# Mutating a nanobody against a lipocalin-like protein from Spirosoma

The target was a lipocalin-like domain-containing protein from Spirosoma, possibly a single domain of it: MSIRVLAILLLCGLAQSSFGQAKPVRTKTNLAKEITGVWALVDKPTDTASAGSRLKFIINGHWSMTQADTMSHVTTFHHGGSYTLADSTYSETIGYANGNTANYIGTTTVFSVRLKGNTLYLKGIGNPWNEVWKRLR

The starting binder was a 117-residue nanobody: QVQLQESGGGLVQPGGSLRLSCAASGSTSSIKVMGWYRQAPGKQRELVAAISREGTTFYADSVKGRFTISRDNAKNTVYLQMNSLKPEDTAVYYCTAMRSGPGADYWGQGTQVTVSS

Residues are numbered sequentially along each chain, not by an antibody scheme. All structures and binding outcomes were computed, and none was tested by experiment.

On the target, the starting site comprised strand residues Leu41 and Glu131, helix residues Asn103 and Tyr104, and loop residues Asp43, Arg54, Pro128 and Trp129. The binder's CDR1 and CDR2 lay against Pro128, with CDR1 also reaching Asp43 and Trp129. Its framework held the helix, and CDR3 ran from Leu41 and Arg54 across to Tyr104.

Each mutant was built on and compared with the reference, the best design up to that point. Mutated residues always belong to the binder.

## Mutant 1

In CDR3, proline 102 was changed to glycine and aspartate 105 to asparagine. The proline had rested on target Tyr104, and the aspartate had formed a salt bridge with target Arg54. The resulting binder was predicted to be far looser than the reference and could not be placed reliably on the target. Added loop flexibility, the lost charge or both may have been responsible.

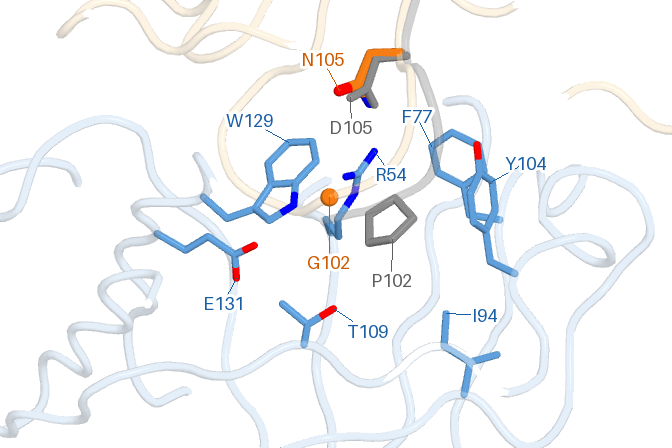
Proline 102 to glycine and aspartate 105 to asparagine, overlaid on the earlier pose near target Tyr104 and Arg54, with old side chains gray, new ones orange and target residues blue. The close-ups each come from a single predicted structure, whose polar contacts are dashed; a bond that most other predictions lack is treated as absent in the text.

## Mutant 2

Glycine 103 in CDR3, which only grazed target Phe77 and Thr101, was changed to alanine. In simulations of the complex, this mutant was predicted to bind more favorably than the reference, and so replaced it. The new methyl group settled against Phe77, probably covering a little hydrophobic surface while also restraining the loop.

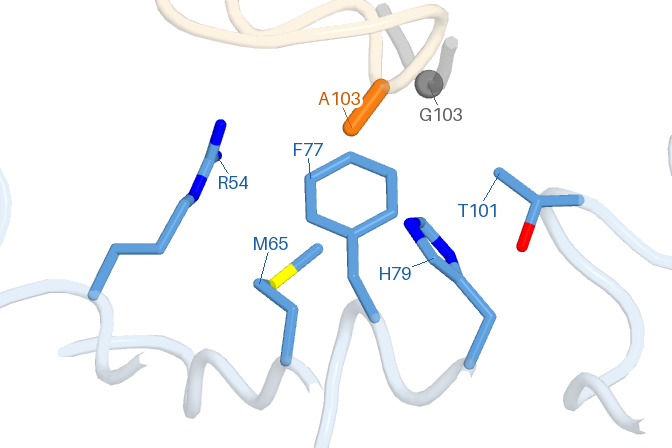
Glycine 103 to alanine, with target Phe77 and Thr101.

## Mutant 3

Valine 33 in CDR1 was changed to phenylalanine, and alanine 104 in CDR3 to glutamine. The valine had sat on target Pro128 and Trp129, while the alanine scarcely met target Phe77. These mutations likely made the binder much looser than the reference.

Phe33 extended to target Asn130, and the Gln104 backbone hydrogen-bonded to target Tyr104. Binder Ser52 and Thr56, however, left target Pro128 as other CDR2 contacts formed. The added bulk may have shifted CDR2, though neither mutation was tested alone.

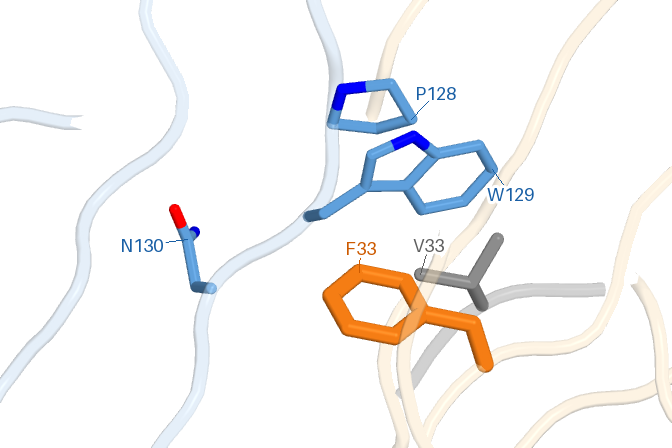
Valine 33 to phenylalanine, with target Pro128, Trp129 and Asn130.

## Mutant 4

Arginine 99 in CDR3 was changed to tyrosine. It had leaned on target Leu41, close to the like charge of target Arg54. Binding was expected to stay about level with the reference, which was kept. The tyrosine hardly engaged either residue, while binder Lys32 gained a salt bridge with target Asp43. Lost packing may have offset the improved electrostatics.

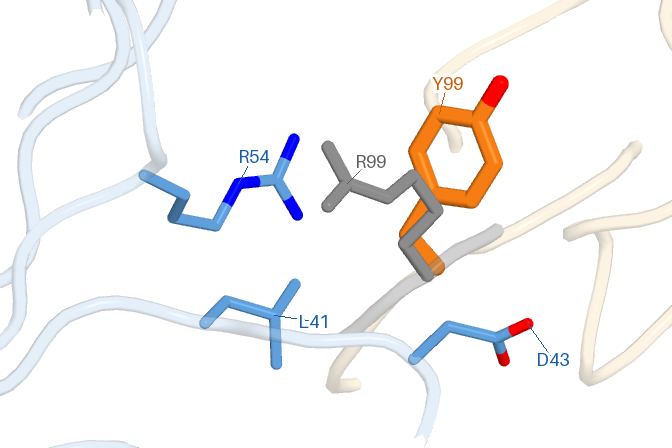
Arginine 99 to tyrosine, with target Leu41, Asp43 and Arg54.

## Mutant 5

Alanine 103, the CDR3 residue lying against target Phe77, was changed to tyrosine. The result was a looser predicted binder than the reference. Yet the ring touched target Met65, Phe77, His79, Ile94, Thr101 and Tyr104, and it hydrogen-bonded to His79. These contacts did not explain the decline, although accommodating so large a ring may have strained the loop.

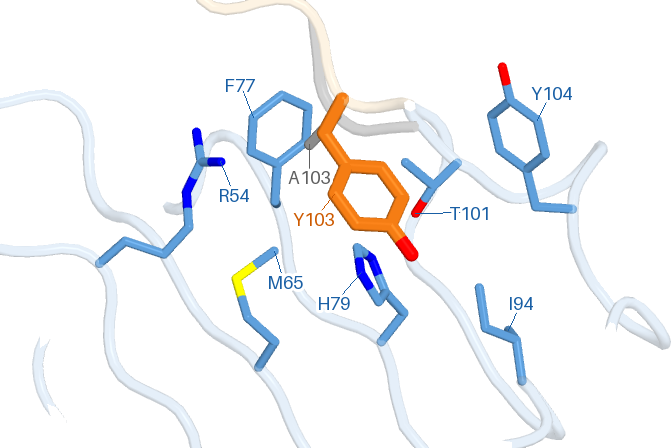
Alanine 103 to tyrosine, with target Met65, Phe77, His79, Ile94, Thr101 and Tyr104.

## Mutant 6

Valine 33 in CDR1 was changed to tryptophan, and threonine 57 in CDR2 to phenylalanine. The valine had contacted target Pro128 and Trp129, and the threonine had brushed target Gly126 and Pro128. In simulation, the mutant was predicted to bind far less favorably than the reference.

Trp33 kept the valine's partners, but Phe57 found no lasting contact. As in mutant 3, binder Ser52 and Thr56 lost target Pro128. The repetition suggested that a large ring at position 33 displaced CDR2, although both mutants carried a second change.

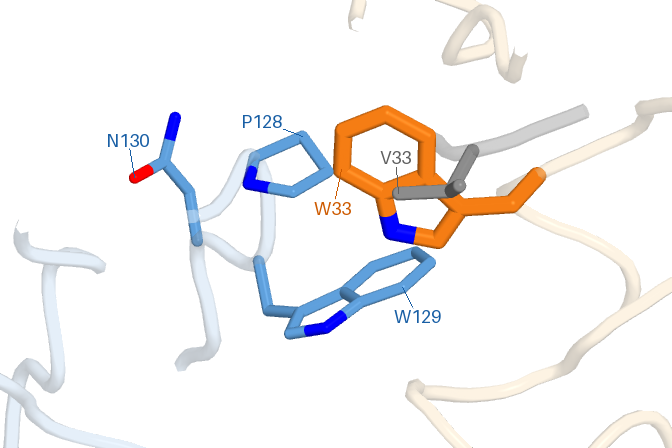
Valine 33 to tryptophan, with target Pro128, Trp129 and Asn130.

## Mutant 7

In CDR3, arginine 99 and glycine 101 were each changed to lysine. The arginine had lain on target Leu41, and the glycine backbone had hydrogen-bonded to target Glu131. The pair likely loosened binding relative to the reference.

Lys99 made only glancing contacts. Lys101 kept the backbone bond, hydrogen-bonded to target Thr107 and Thr109, and lay against target Trp129. Partly burying a charge may have cost more than those bonds returned, but the two mutations' effects could not be separated.

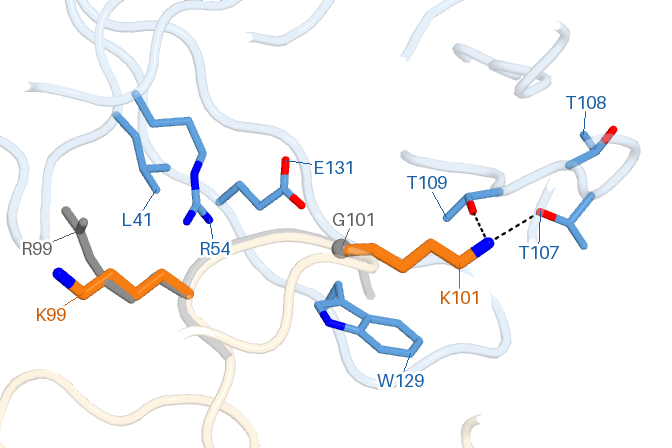
Arginine 99 and glycine 101 to lysine, with target Leu41, Arg54, Thr107, Thr109, Trp129 and Glu131.

## Mutant 8

Proline 102 in CDR3, which rested on target Tyr104, was changed to tyrosine. Expected binding remained roughly that of the reference, and the mutation was not kept. The ring retained Tyr104 and added target Thr107. Proline thus seemed replaceable, with the extra contact perhaps just repaying the lost rigidity.

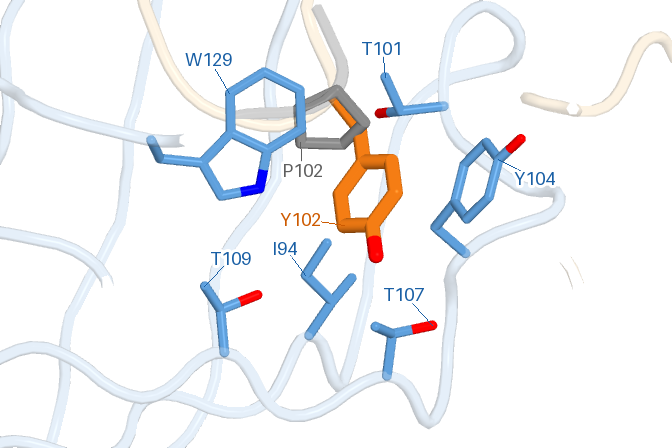
Proline 102 to tyrosine, with target Tyr104, Thr107 and Trp129.

## Mutant 9

Alanine 50 in CDR2, at the fringe of target Pro128, was changed to arginine. This gave a binder predicted to be looser than the reference. The arginine lay across target Pro128 and Trp129, and binder Pro102 gained contacts, but binder Leu47 lost Trp129 and binder Arg99 lost target Leu41. A long, charged side chain probably suited this nonpolar patch poorly.

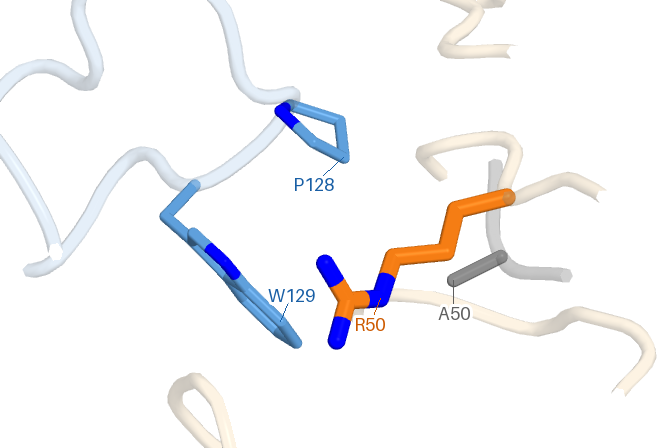
Alanine 50 to arginine, with target Pro128 and Trp129.

## Mutant 10

In CDR3, arginine 99 was changed to leucine and aspartate 105 to glutamine. Their partners had been target Leu41 and, through the salt bridge, target Arg54. The modelled mutant was predicted to bind much less favorably than the reference.

Both new side chains made only marginal contact, and binder Gly101 lost its bond to target Glu131, although the backbone of binder Ala103 gained one to Arg54. Since position 99 had tolerated tyrosine, the missing salt bridge was the likelier cause.

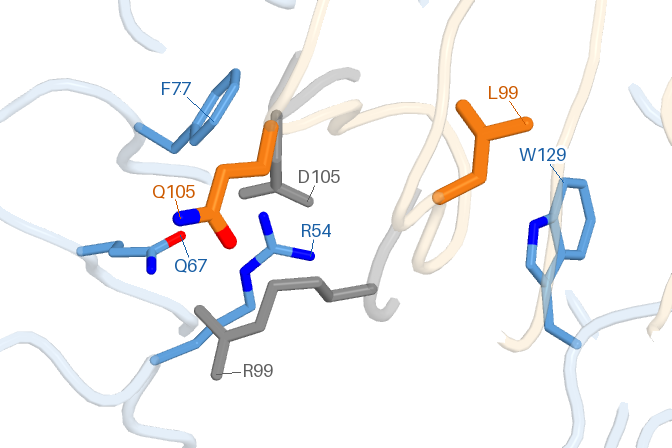
Arginine 99 to leucine and aspartate 105 to glutamine, with the old binder overlaid on the new pose near target Arg54, Gln67, Phe77 and Trp129.

## Mutant 11

Aspartate 105, the CDR3 partner of target Arg54, was changed to glutamate. This mutation likely made the binder far looser than the reference. The salt bridge survived, although binder Leu47 lost target Trp129. Charge alone was apparently insufficient, and the extra methylene group may have forced the binder to sit differently.

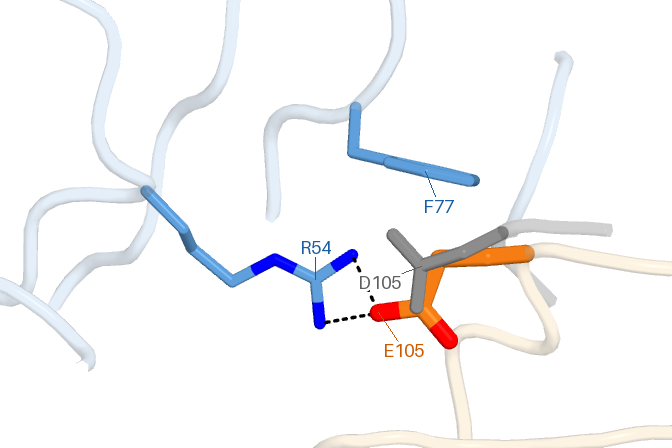
Aspartate 105 to glutamate, with target Arg54 and Phe77.

## Mutant 12

Threonine 57 in CDR2 was changed to tryptophan, and alanine 103 in CDR3 to asparagine. The threonine had skimmed target Gly126 and Pro128, and the alanine had touched target Phe77. Binding was expected to be about level with the reference, so neither mutation was kept. The tryptophan stayed at the edge of the interface and the asparagine retained Phe77, suggesting that little had changed for the target.

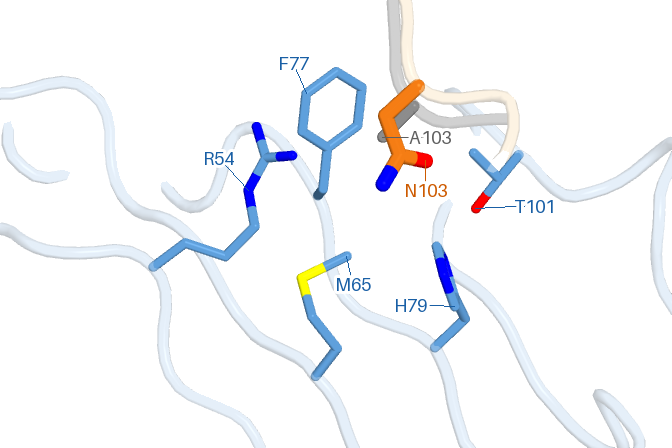
Alanine 103 to asparagine, with target Met65, Phe77 and His79.

## Mutant 13

In CDR3, alanine 103 was changed to isoleucine and aspartate 105 to tyrosine, replacing the partners of target Phe77 and Arg54 respectively. The resulting binder was predicted to be much looser than the reference, with no dependable placement on the target. Losing the aspartate was a plausible cause, though the branched isoleucine may also have crowded the loop.

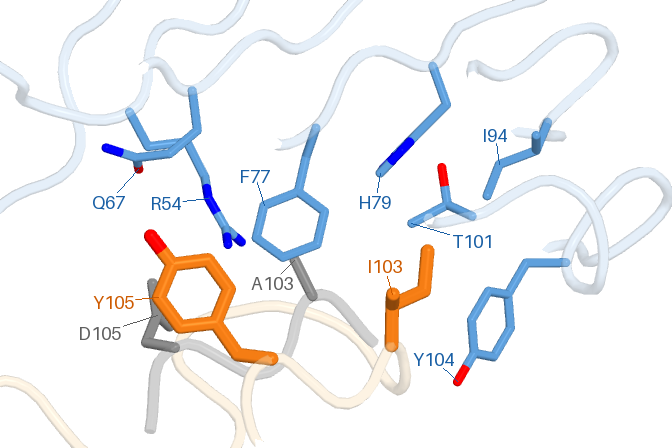
Alanine 103 to isoleucine and aspartate 105 to tyrosine, with target Arg54, Phe77 and His79.

## Mutant 14

Serine 52 in CDR2 was changed to asparagine, and proline 102 in CDR3 to phenylalanine. They had rested on target Pro128 and Tyr104 respectively. In simulation, this mutant was predicted to bind more favorably than the reference, and it became the new one.

Asn52 kept its contact and added a hydrogen bond to the Pro128 backbone. Phe102 spanned target Tyr104, Thr107 and Trp129, the last of which the tyrosine in mutant 8 had not packed against. Either the new bond or the wider aromatic packing could have supplied the gain.

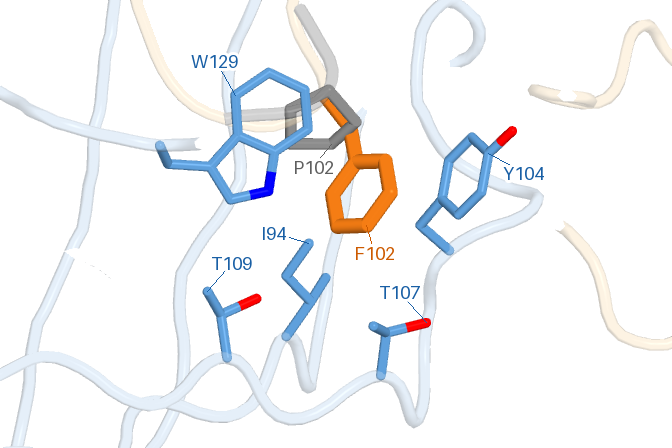
Proline 102 to phenylalanine, with target Tyr104, Thr107 and Trp129.

## Mutant 15

Aspartate 105 in CDR3, still paired with target Arg54, was changed to glycine. This likely made the binder looser than the reference. The glycine held no persistent contact, and binder Phe102 lost target Trp129. The backbone of binder Ala103 hydrogen-bonded to Arg54 but apparently could not replace the aspartate, which may have positioned the loop as well as supplying charge.

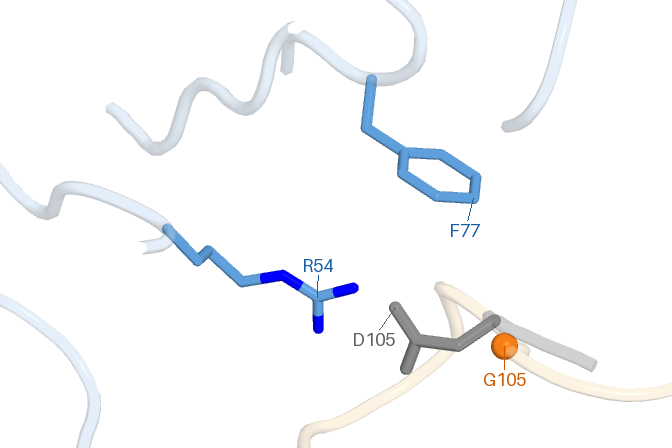
Aspartate 105 to glycine, with target Arg54 and Phe77.

## Mutant 16

Phenylalanine 58 in CDR2 was changed to leucine, and glycine 101 in CDR3 to methionine. The phenylalanine had covered target Pro128, and the glycine backbone had bonded to target Glu131. Binding was expected to increase relative to the reference, and both mutations were carried forward.

Leu58 touched target Pro128 and Trp129. Met101 kept the backbone bond and nestled among target Trp63, Ile94, Thr109 and Trp129, while binder Tyr37 and Ser100 each gave up a packing contact. Uncharged methionine plausibly suited this largely hydrophobic surface better than lysine had, although Leu58 may also have contributed.

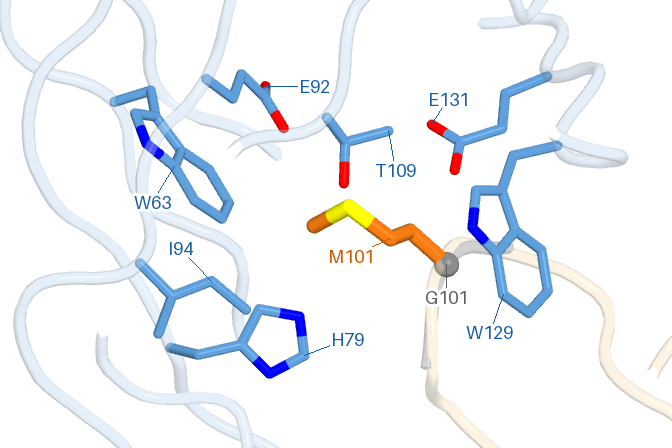
Glycine 101 to methionine, with target Trp63, Ile94, Thr109, Trp129 and Glu131.

## Mutant 17

Serine 30 in CDR1, which lay against target Asp43, was changed to aspartate. The resulting binder was predicted to be about as tight as the reference, which was retained. The contact persisted, now between like charges, and binder Arg99 lost a salt bridge it had formed with Asp43. The contacts did not explain why this cost so little.

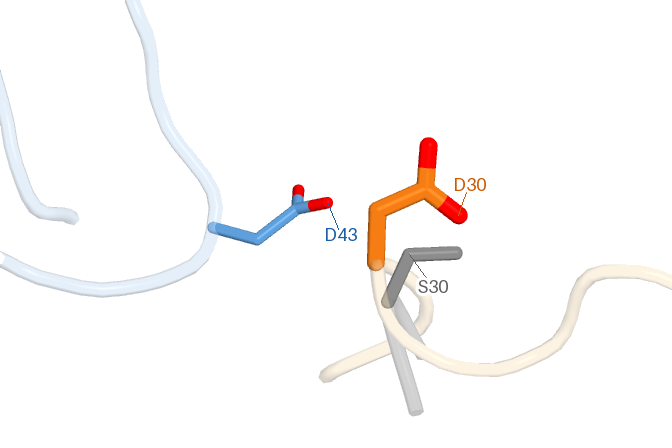
Serine 30 to aspartate, with target Asp43.

## The final design and what the target favored

Mutant 16 was the best design overall, with a confidently modelled interface and far better predicted binding than the start. It carried Asn52, Leu58, Met101, Phe102 and Ala103.

Final sequence: QVQLQESGGGLVQPGGSLRLSCAASGSTSSIKVMGWYRQAPGKQRELVAAINREGTTLYADSVKGRFTISRDNAKNTVYLQMNSLKPEDTAVYYCTAMRSMFAADYWGQGTQVTVSS

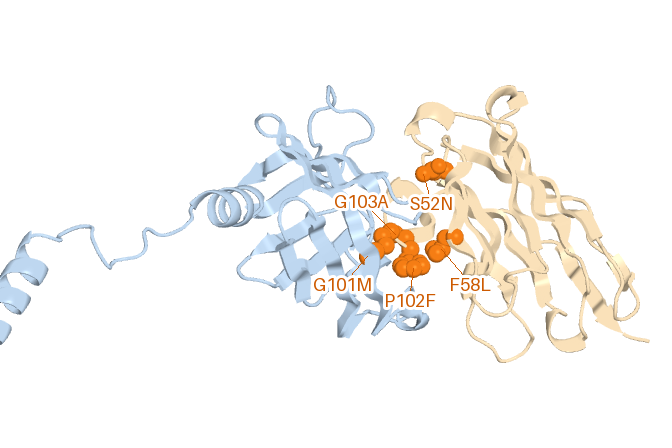
The final complex, with the target pale blue, the binder pale orange and the side chains that differ from the start as orange spheres.

The predictions favored an interface carried largely by CDR3. Binder position 105 called for aspartate opposite target Arg54, since every mutant that replaced it fared worse, even with glutamate. Position 103 favored a small side chain on target Phe77. At position 101, methionine suited the surface around target Trp63 and Ile94, and at 102, phenylalanine linked target Tyr104 and Trp129.

Around target Pro128 and Trp129, the predictions favored binder Val33, a hydrogen-bonding Asn52 and a nonpolar Leu58. The residues at 52, 58, 101 and 102 arrived in pairs, so their individual worth remained uncertain. Framework Gln44, Arg45 and Leu47 held the target helix but were never varied, while binder positions 30 and 99 each tolerated a substitution.

The predictions argued against arginine at binder position 50, tyrosine at 103 and, less certainly, large rings at 33 and lysine at 101. Added contacts were no guarantee of tighter predicted binding, especially when they displaced existing ones.